Editing a nanobody against a MipA/OmpV family protein

Target, a MipA/OmpV family protein: MALAESPRLAFGLGPQAVIAPSYPGADSYTARPGAIFQLQNLRLGGVTLSESDGWFDRDGTGFRGSLRVLSARKASDNPELQGLEDLSTALELGGGIYHKTREFQIYLDLRHGVTGHRGWVGEAGIDMFLRPVDGLTLAAGPRVGFADGGYMRQYFGVTGAESADSGLAAFTPGSGFHSAGVGLRAVYELNQDWAILGSVGYDRLIGDAGRSPIARQGSRDQFSVTLGVARVLRLH

Starting nanobody, numbered sequentially along its chain: QVQLQESGGGLVQAGGSLRLSCAASGSTISNKRMTWYRQAPGKQREWVATMYKKDDIDYASSVEGRFTLSRDNAKNTVYLQMNSLKPEDTAVYYCNLAVGRTLYWGQGTQVTVSS

Predicted structure:
Amino acid sequence: MALAESPRLAFGLGPQAVIAPSYPGADSYTARPGAIFQLQNLRLGGVTLSESDGWFDRDGTGFRGSLRVLSARKASDNPELQGLEDLSTALELGGGIYHKTREFQIYLDLRHGVTGHRGWVGEAGIDMFLRPVDGLTLAAGPRVGFADGGYMRQYFGVTGAESADSGLAAFTPGSGFHSAGVGLRAVYELNQDWAILGSVGYDRLIGDAGRSPIARQGSRDQFSVTLGVARVLRLH
Amino acid sequence: QVQLQESGGGLVQAGGSLRLSCAASGSTISNKRMTWYRQAPGKQREWVATMYKKDDIDYASSVEGRFTLSRDNAKNTVYLQMNSLKPEDTAVYYCNLAVGRTLYWGQGTQVTVSS
């Protein structure tokens, strides 16, 4: 029996629609285009550096990449924040550790804002997996978010100067946990090349994020929905 | 057009009380952010107190326990009850209403606290 050789590079790529709060702590929502990207296999020089189980981490204990894009927050787009300094789009890159079985996964991710906020952020959580029909995998479970003081001050702080111009109380948040929530991710594999991916999330801002004037003038309850389609691209 | 009118200022002895009013016209104040600031001559404007939606309230540490912010939606008016006044509280007091993309300011009311 001959086995097919693993590709040197495999990744999923495609468009998605995103509905999420206009900024962390907003009570307004923005619908925007986004992208799906997921590295599935990477070999360099005959050494496998990353390998997943399709759209999911491999069973067992392992390491993974972690990436998030956080949208810009501009006063011109959010008039309730007039007087606050604009925040640029942040690209967060990092890694995580996980332990996965067929039924569940526990994970811890840590990322650095390589653009934008330049702080450290993290997420820890548990997912339970269900496979109700062939091709469909659901992952759902609780999660908590945390961050350093730099991230917290930028997204949830109000300086004295900003307070004077915005009508928001001055507030200096510390590092720590900023959210607790639950998420659902669904992957429906149409074939070996194409999948439909969706997610629904709810996070409650807690700690200093929940005490922030930004969340108090907006909402502590943060919902998100994504839906997209992606193709697996392979180079052998 | 949105307008704010402050009233209730005046001269009072230290330890006394005043109640400031901020009456709004041209917009409702219910479930909107209303803020009091004060400015003494030659100093930067200082935040005093903010009422957020659902009457969630925050006070500057310099006034907490002495000042009380409230609103009467039927009269479209916000009140700042100022007790145990000190000479350091002497300033022009301004109210502010956030409506959409615009902050609206009143003209201010003078509060003078004598020793």
């Amino acid at each position: 029996m001959a086995l097919a050789e693993s590709p040197r590079l495999a990744f999923g790529l495609g468009p998605q629609a995103v509905i999420a709060p206009s900024y962390p702590g907003a009570d307004s929502y923005t619908a925007r285009p986004g992208a799906i990207f997921q590295l599935q296999n990477l070999r360099l020089g005959g050494v496998t550096l990353s390998e997943s189980d399709g759209w999911f981490d491999r069973d067992g204990t392992g390491f993974r990449g972690s990436l998030r894009v956080l949208s810009a927050r501009k006063a011109s787009d959010n008039p309730e924040l007039q007087g606050l300094e604009d925040l640029s789009t942040a690209l967060e890159l990092g890694g995580g550790i996980y332990h996965k079985t067929r039924e569940f996964q526990i994970y811890l991710d840590l990322r650095h804002g390589v653009t934008g906020h330049r702080g450290w952020v993290g997420e820890a959580g548990i997912d339970m997996f269900l496979r109700p029909v062939d091709g469909l995998t659901l992952a759902a479970g609780p999660r908590v978010g945390f961050a350093d003081g730099g991230y917290m001050r930028q997204y949830f702080g109000v300086t004295g100067a900003e307070s004077a111009d915005s009508g928001l109380a001055a507030f200096t948040p510390g590092s720590g946990f900023h959210s607790a929530g639950v998420g659902l991710r669904a992957v429906y594999e149409l074939n070996q090349d194409w999948a439909i991916l969706g997610s629904v999330g709810y996070d409650r801002l807690i700690g200093d994020a929940g005490r922030s004037p930004i969340a108090r003038q907006g909402s502590r309850d943060q919902f998100s929905v994504t839906l997209g389609v992606a193709r697996v691209l392979r180079l052998h | 057009q949105v307008q704010l009118q402050e009233s209730g200022g005046g001269l009072v002895q230290a330890g006394g009380s005043l109640r400031l009013s901020c009456a709004a016209s041209g917009s409702t104040i219910s479930n909107k952010r209303m803020t009091w600031y004060r400015q003494a001559p030659g100093k930067q404007r200082e935040w005093v107190a903010t009422m957020y939606k659902k009457d969630d309230i925050d006070y500057a540490s310099s006034v907490e326990g002495r000042f009380t912010l409230s609103r009467d939606n039927a009269k479209n008016t916000v009140y700042l009850q100022m007790n145990s006044l000190k000479p350091e509280d002497t300033a022009v007091y301004y109210c502010n209403l956030a409506v959409g993309r615009t902050l609206y300011w009143g003209q201010g009311t003078q509060v003078t606290v004598s020793s």

All structures and binding outcomes here were computed, and none was measured.

1. The first variant combined T35->L in CDR1 with A98->L in CDR3. Versus the starting nanobody, it was predicted to be the stronger binder. L35 still lay against the target's G167, without threonine's hydrogen bond to that backbone, while L98 reached the target's E80 where alanine had made no lasting contact. The added nonpolar surface may have helped, though neither edit was tested alone. This variant became the parent, the base for further edits.

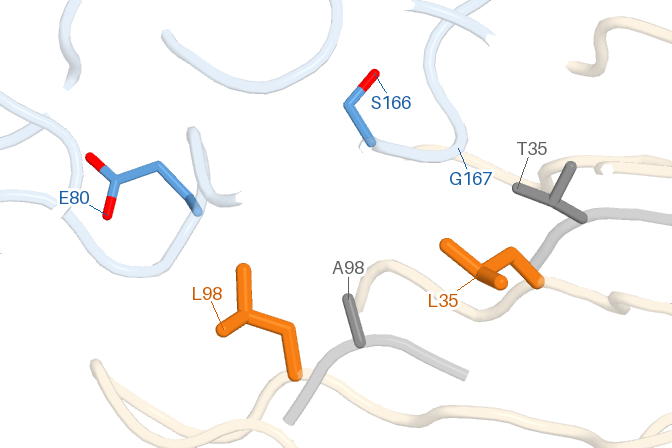
T35->L and A98->L, with old side chains gray, new ones orange, and target residues E80, S166 and G167 blue. These views use one predicted model apiece and draw its polar contacts as dashes; the text counts only contacts that most of the models share.

2. With R33->Y in CDR1 and D56->W in CDR2, predicted affinity sank far below the parent's. R33 had hydrogen-bonded to the target's E80 backbone, and D56 had formed a salt bridge with its R216. Bulky neutral rings probably replaced these charges poorly, but the variant could not be placed reliably on the target.

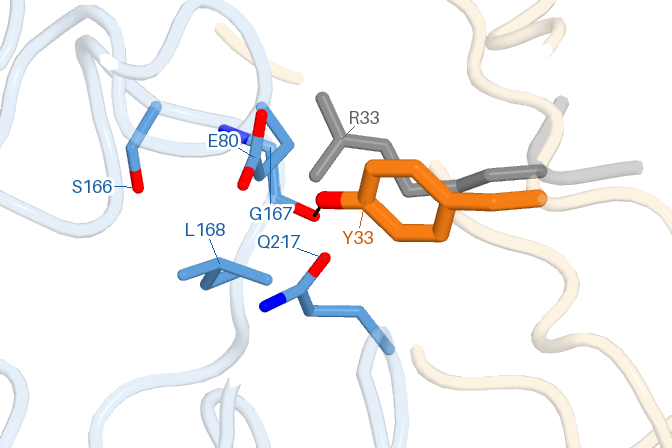
R33->Y beside target residues E80, S166 and L168.

3. Checked in silico, Y52->E in CDR2 with L98->A looked like a major downgrade. Y52 had rested against the target's L168 and its helical P213, R216 and Q217, while L98 had met its E80. No dependable complex emerged, so the likely explanation, lost packing surface at both positions, remained an inference.

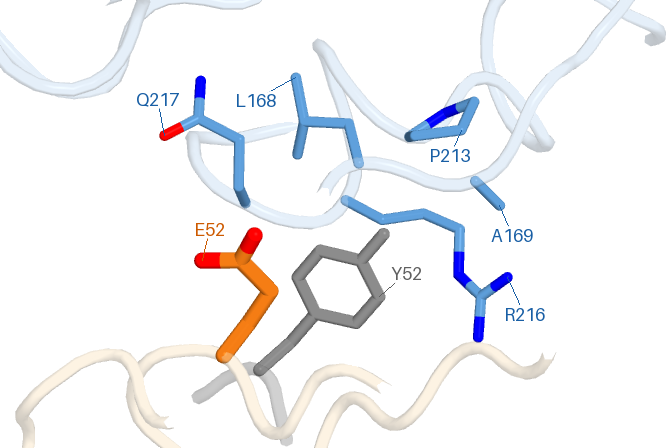
Y52->E beside target residues L168, P213, R216 and Q217.

4. For K53->T in CDR2 with L98->F, modelled binding deteriorated. K53 had formed a salt bridge with the target's D27 and hydrogen bonds to its Q217 and G218 backbone, whereas the short threonine only grazed Q217. F98 spread across the target's P79, E80 and Q82, but that broader contact apparently did not compensate.

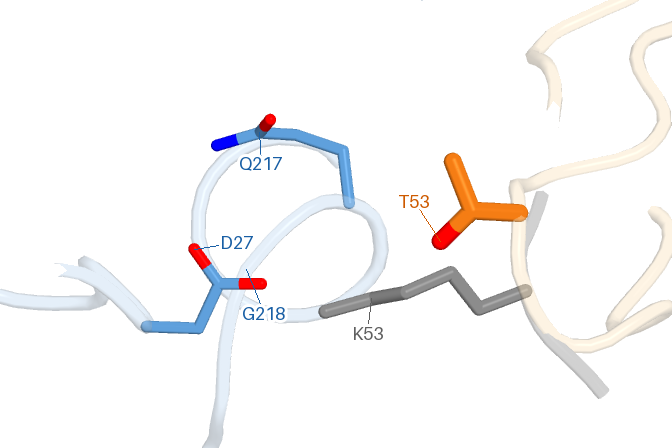
K53->T beside target residues D27, Q217 and G218.

5. Versus the parent, the variant with K53->R and the CDR3 edit L103->V was predicted to be the weaker binder. Arginine kept the salt bridge to the target's D27 but lost lysine's backbone hydrogen bonds. Valine gave up leucine's contact with the target's Q82 and scarcely reached its P79. Either loss could have been responsible.

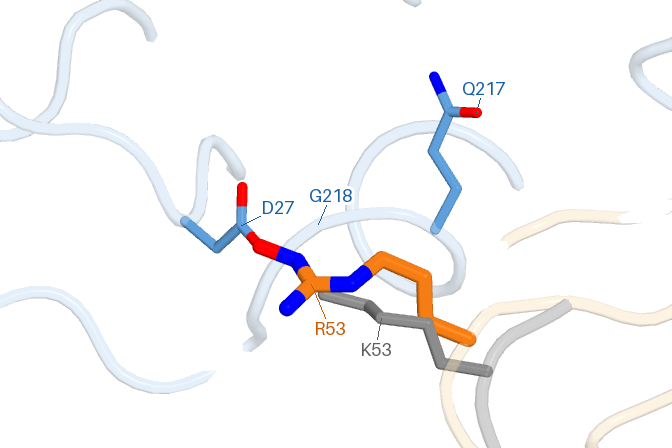
K53->R beside target residues D27, Q217 and G218.

6. With Y52->Q and the CDR3 edit R101->I, computed affinity fell far below the parent's. Glutamine only brushed the target's G167, L168 and Q217, suggesting that a flexible polar chain could not substitute for the ring's packing. Isoleucine stayed against the target's P79 but could not make arginine's hydrogen bonds to its N78 and D77 backbone.

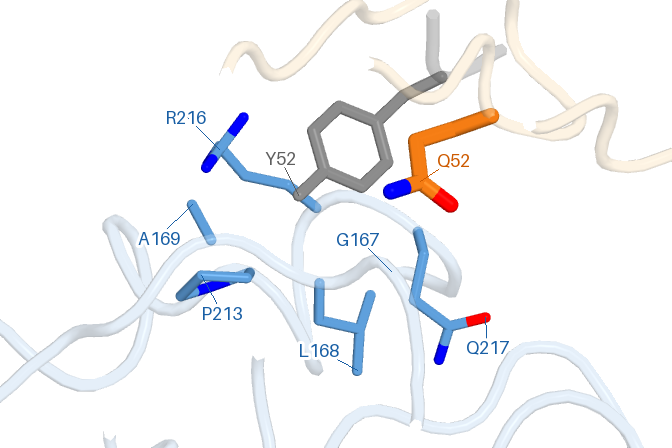
Y52->Q beside target residues G167, L168, R216 and Q217.

7. Checked in silico, K53->H alone looked like a downgrade. Histidine touched the target's Q217 and still bonded to its backbone, but the links to target residues D27 and G218 disappeared. Shorter than lysine and mostly neutral, it probably lacked the reach and charge to span those two loop residues.

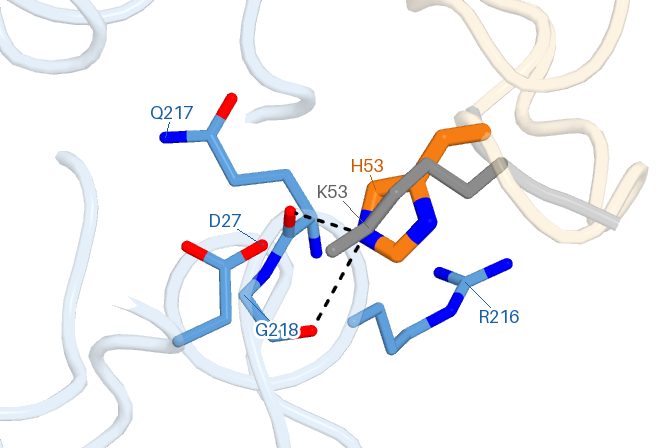
K53->H beside target residues D27, Q217 and G218.

8. For Y52->E with D56->I, predicted binding deteriorated sharply, and no trustworthy arrangement of the complex was found. Both original side chains had engaged the target's R216, one by packing and one by charge. Glutamate at 52 might have seemed a replacement partner for that arginine, but it did not rescue the pair.

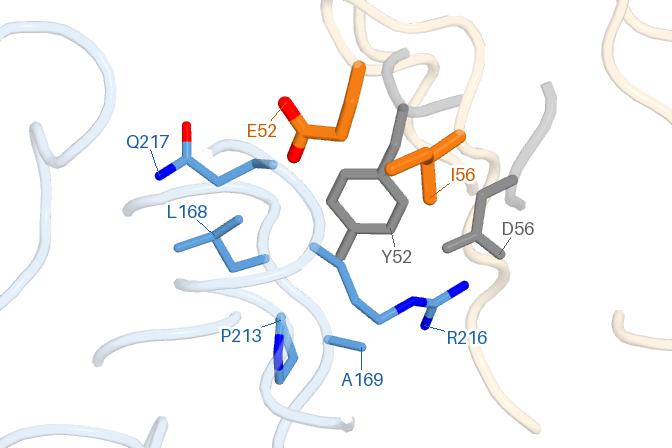
Y52->E and D56->I beside target residues P213, R216 and Q217.

9. Versus the parent, the CDR2 variant T50->R was predicted to be a far weaker binder. Threonine had hydrogen-bonded to the backbone of the target's G167. Glycine allows a close approach, so a long arginine probably had no room, although the modelled complex was too uncertain to confirm a clash.

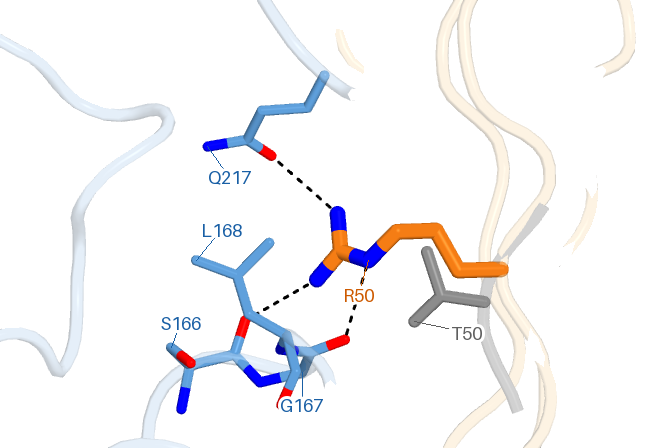
T50->R beside target residues S166, G167 and L168.

10. The R33->H variant's expected affinity dropped far below the parent's. Histidine settled against the target's Q217 and lost the hydrogen bond to its E80 backbone, while the binder's L103 also left the target's Q82. This single edit suggested that position 33 needed arginine's length and hydrogen-bond donors, consistent with the earlier tyrosine variant.

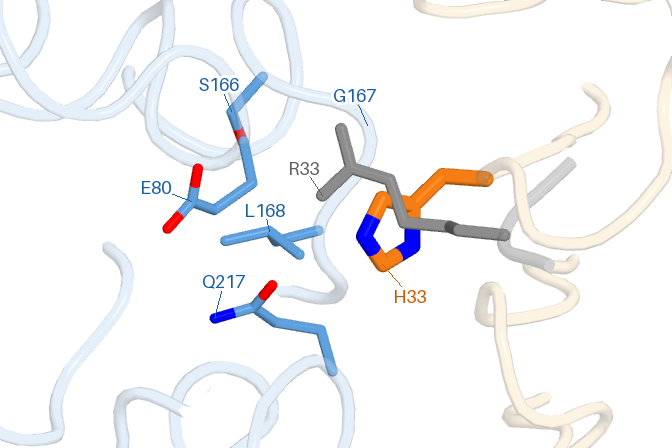
R33->H beside target residues E80, L168 and Q217.

11. Checked in silico, D56->E with R101->Y looked like a step down. E56 formed salt bridges with the target's R216 and R220. Y101 stayed on the target's P79 and bonded through its own backbone to the target's Q82, but lost the bonds to its D77 and N78. The binder's Y37, W47 and Y52 also lost contacts with the target's G167 or L168, which may have outweighed the added salt bridge.

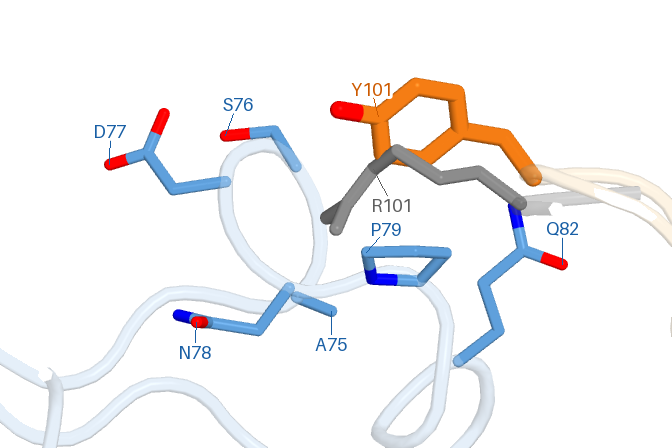
R101->Y near target residues D77, N78, P79 and Q82, with the old binder laid onto the new pose.

12. For K53->S, binding was predicted to weaken. Serine retained a hydrogen bond to the target's Q217 backbone but reached neither its D27 nor its G218. As with histidine, that remaining bond seemed insufficient without a long, positively charged side chain.

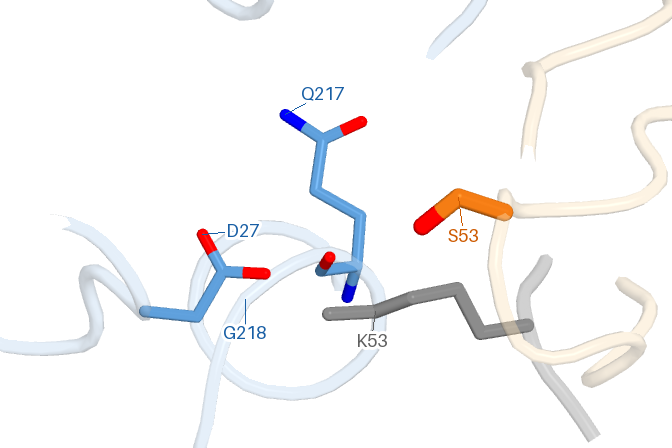
K53->S beside target residues D27, Q217 and G218.

13. Versus the parent, the variant with D58->T in CDR2 and R101->Y was modelled as much the weaker binder, with no reliable placement. D58 had touched the target's A169 and paired with its R216, a salt bridge threonine cannot form. R101->Y had appeared in a milder loss in variant 11, which cast suspicion on position 58 without isolating it.

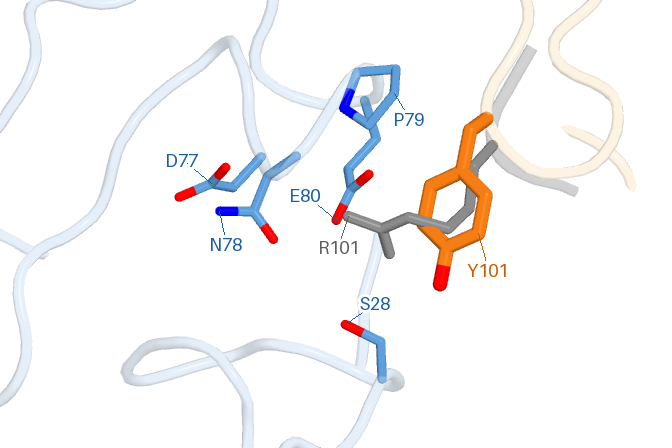
R101->Y near target residues D77, N78 and P79, with the variant laid onto the parent's pose.

14. The K53->E variant's predicted affinity sank below the parent's. Glutamate hardly met the target's Q217 and would be expected to repel its D27. The binder's neighbouring K54 took over that salt bridge, but its Y37 and W47 lost contacts with the target's G167, and its L98 left the target's E80. Variant 1 was still the parent.

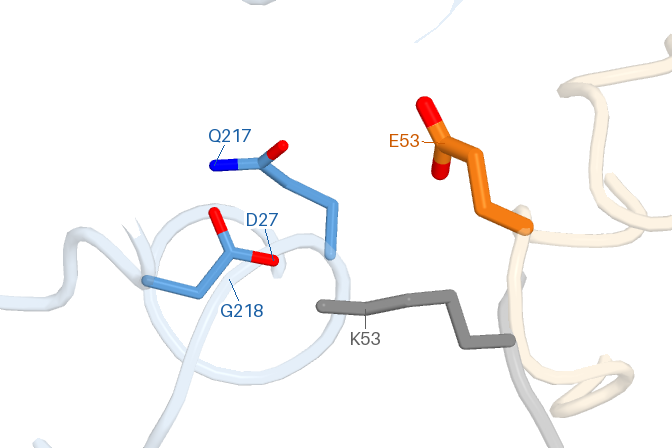
K53->E beside target residues D27, Q217 and G218.

15. Checked in silico, L103->Y looked like an upgrade. Leucine had leaned only on the target's Q82, whereas tyrosine also covered its P79 and hydrogen-bonded to the P79 backbone. An aromatic ring with a hydroxyl probably suited this loop, where proline offers both a nonpolar ring and a carbonyl. The variant became the parent.

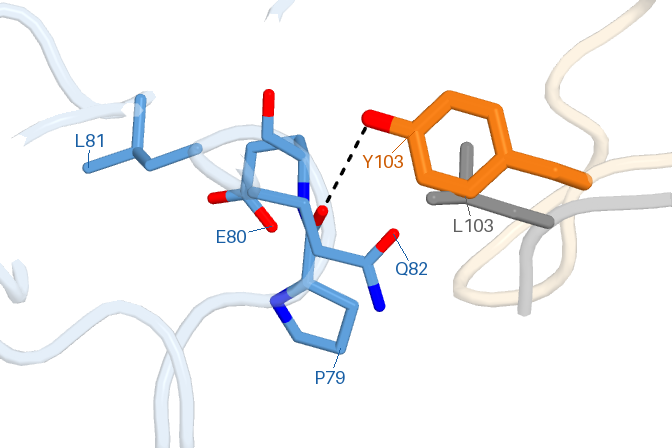
L103->Y beside target residues P79, E80, L81 and Q82.

16. For L35->T with Y52->L, predicted binding improved. The restored threonine only skimmed the target's G167. L52 kept tyrosine's packing against the target's R216 and Q217 but left its L168, and the binder's R33 lost a bond to the target's S166 backbone. These contacts did not explain the gain, though they showed that position 52 could pack without a ring. Both edits were carried forward.

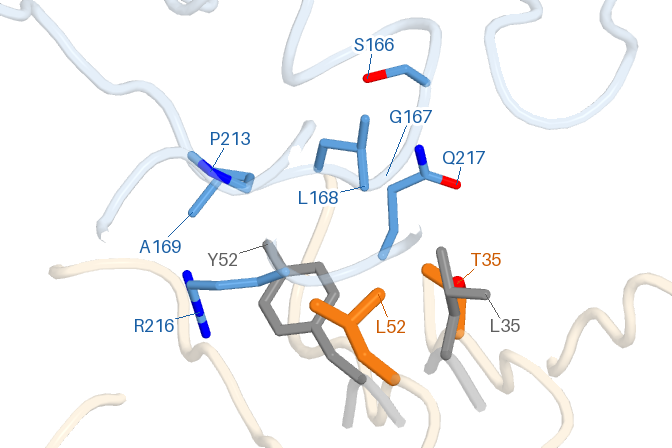
Y52->L and L35->T beside target residues G167, L168, R216 and Q217.

17. Versus this parent, the CDR2 variant with I57->D and D58->Y was predicted to bind far more weakly. I57 had only grazed the target's R216, and D57 made no stable contact. Y58 remained against the target's A169 but lost the salt bridge to its R216. An acid moved one position along apparently could not replace D58.

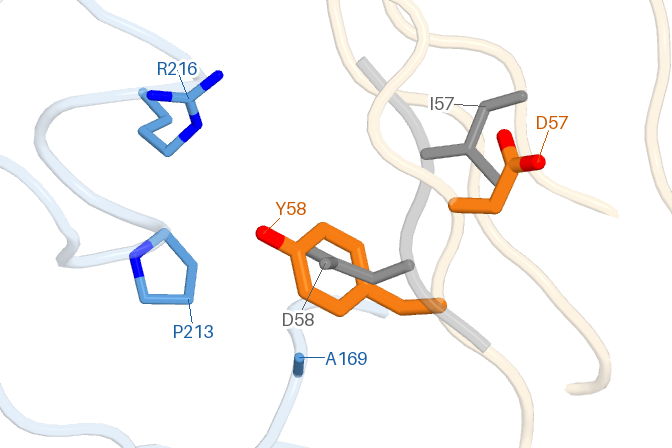
D58->Y and I57->D beside target residues A169, P213 and R216.

The best design was variant 16, which differed from the start by Y52->L, A98->L and L103->Y. It was predicted to bind far better than the starting nanobody, with a confidently modelled interface.

Final sequence: QVQLQESGGGLVQAGGSLRLSCAASGSTISNKRMTWYRQAPGKQREWVATMLKKDDIDYASSVEGRFTLSRDNAKNTVYLQMNSLKPEDTAVYYCNLLVGRTYYWGQGTQVTVSS

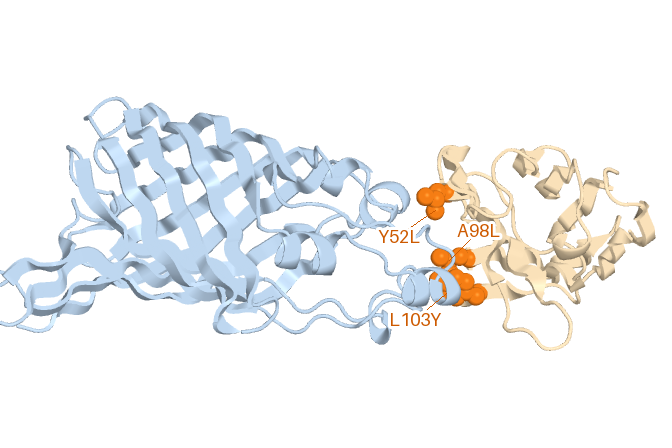
The final complex, with the target pale blue, the binder pale orange, and side chains that differ from the start as orange spheres.

Around the target's R216, the predictions favored acids at binder positions 56 and 58, with nonpolar packing from 52. Leucine and tyrosine both served at 52, whereas variants with glutamate or glutamine there, always alongside another edit, fared much worse. Lysine was preferred at 53, where it joined the target's D27 to its G218 backbone, and every variant that replaced it lost ground.

Along the target's loop from P79 to Q82, the predictions favored arginine at binder position 33 and tyrosine at 103, each supported by a single edit. Leucine at 98 and arginine at 101 had support only from paired edits. The target's G167 backbone was held by the binder's T50 and its framework residues Y37 and W47. The changes to avoid, on these predictions, were a long charged residue at 50, a ring in place of R33, and removal of the charges facing the target's D27 and R216.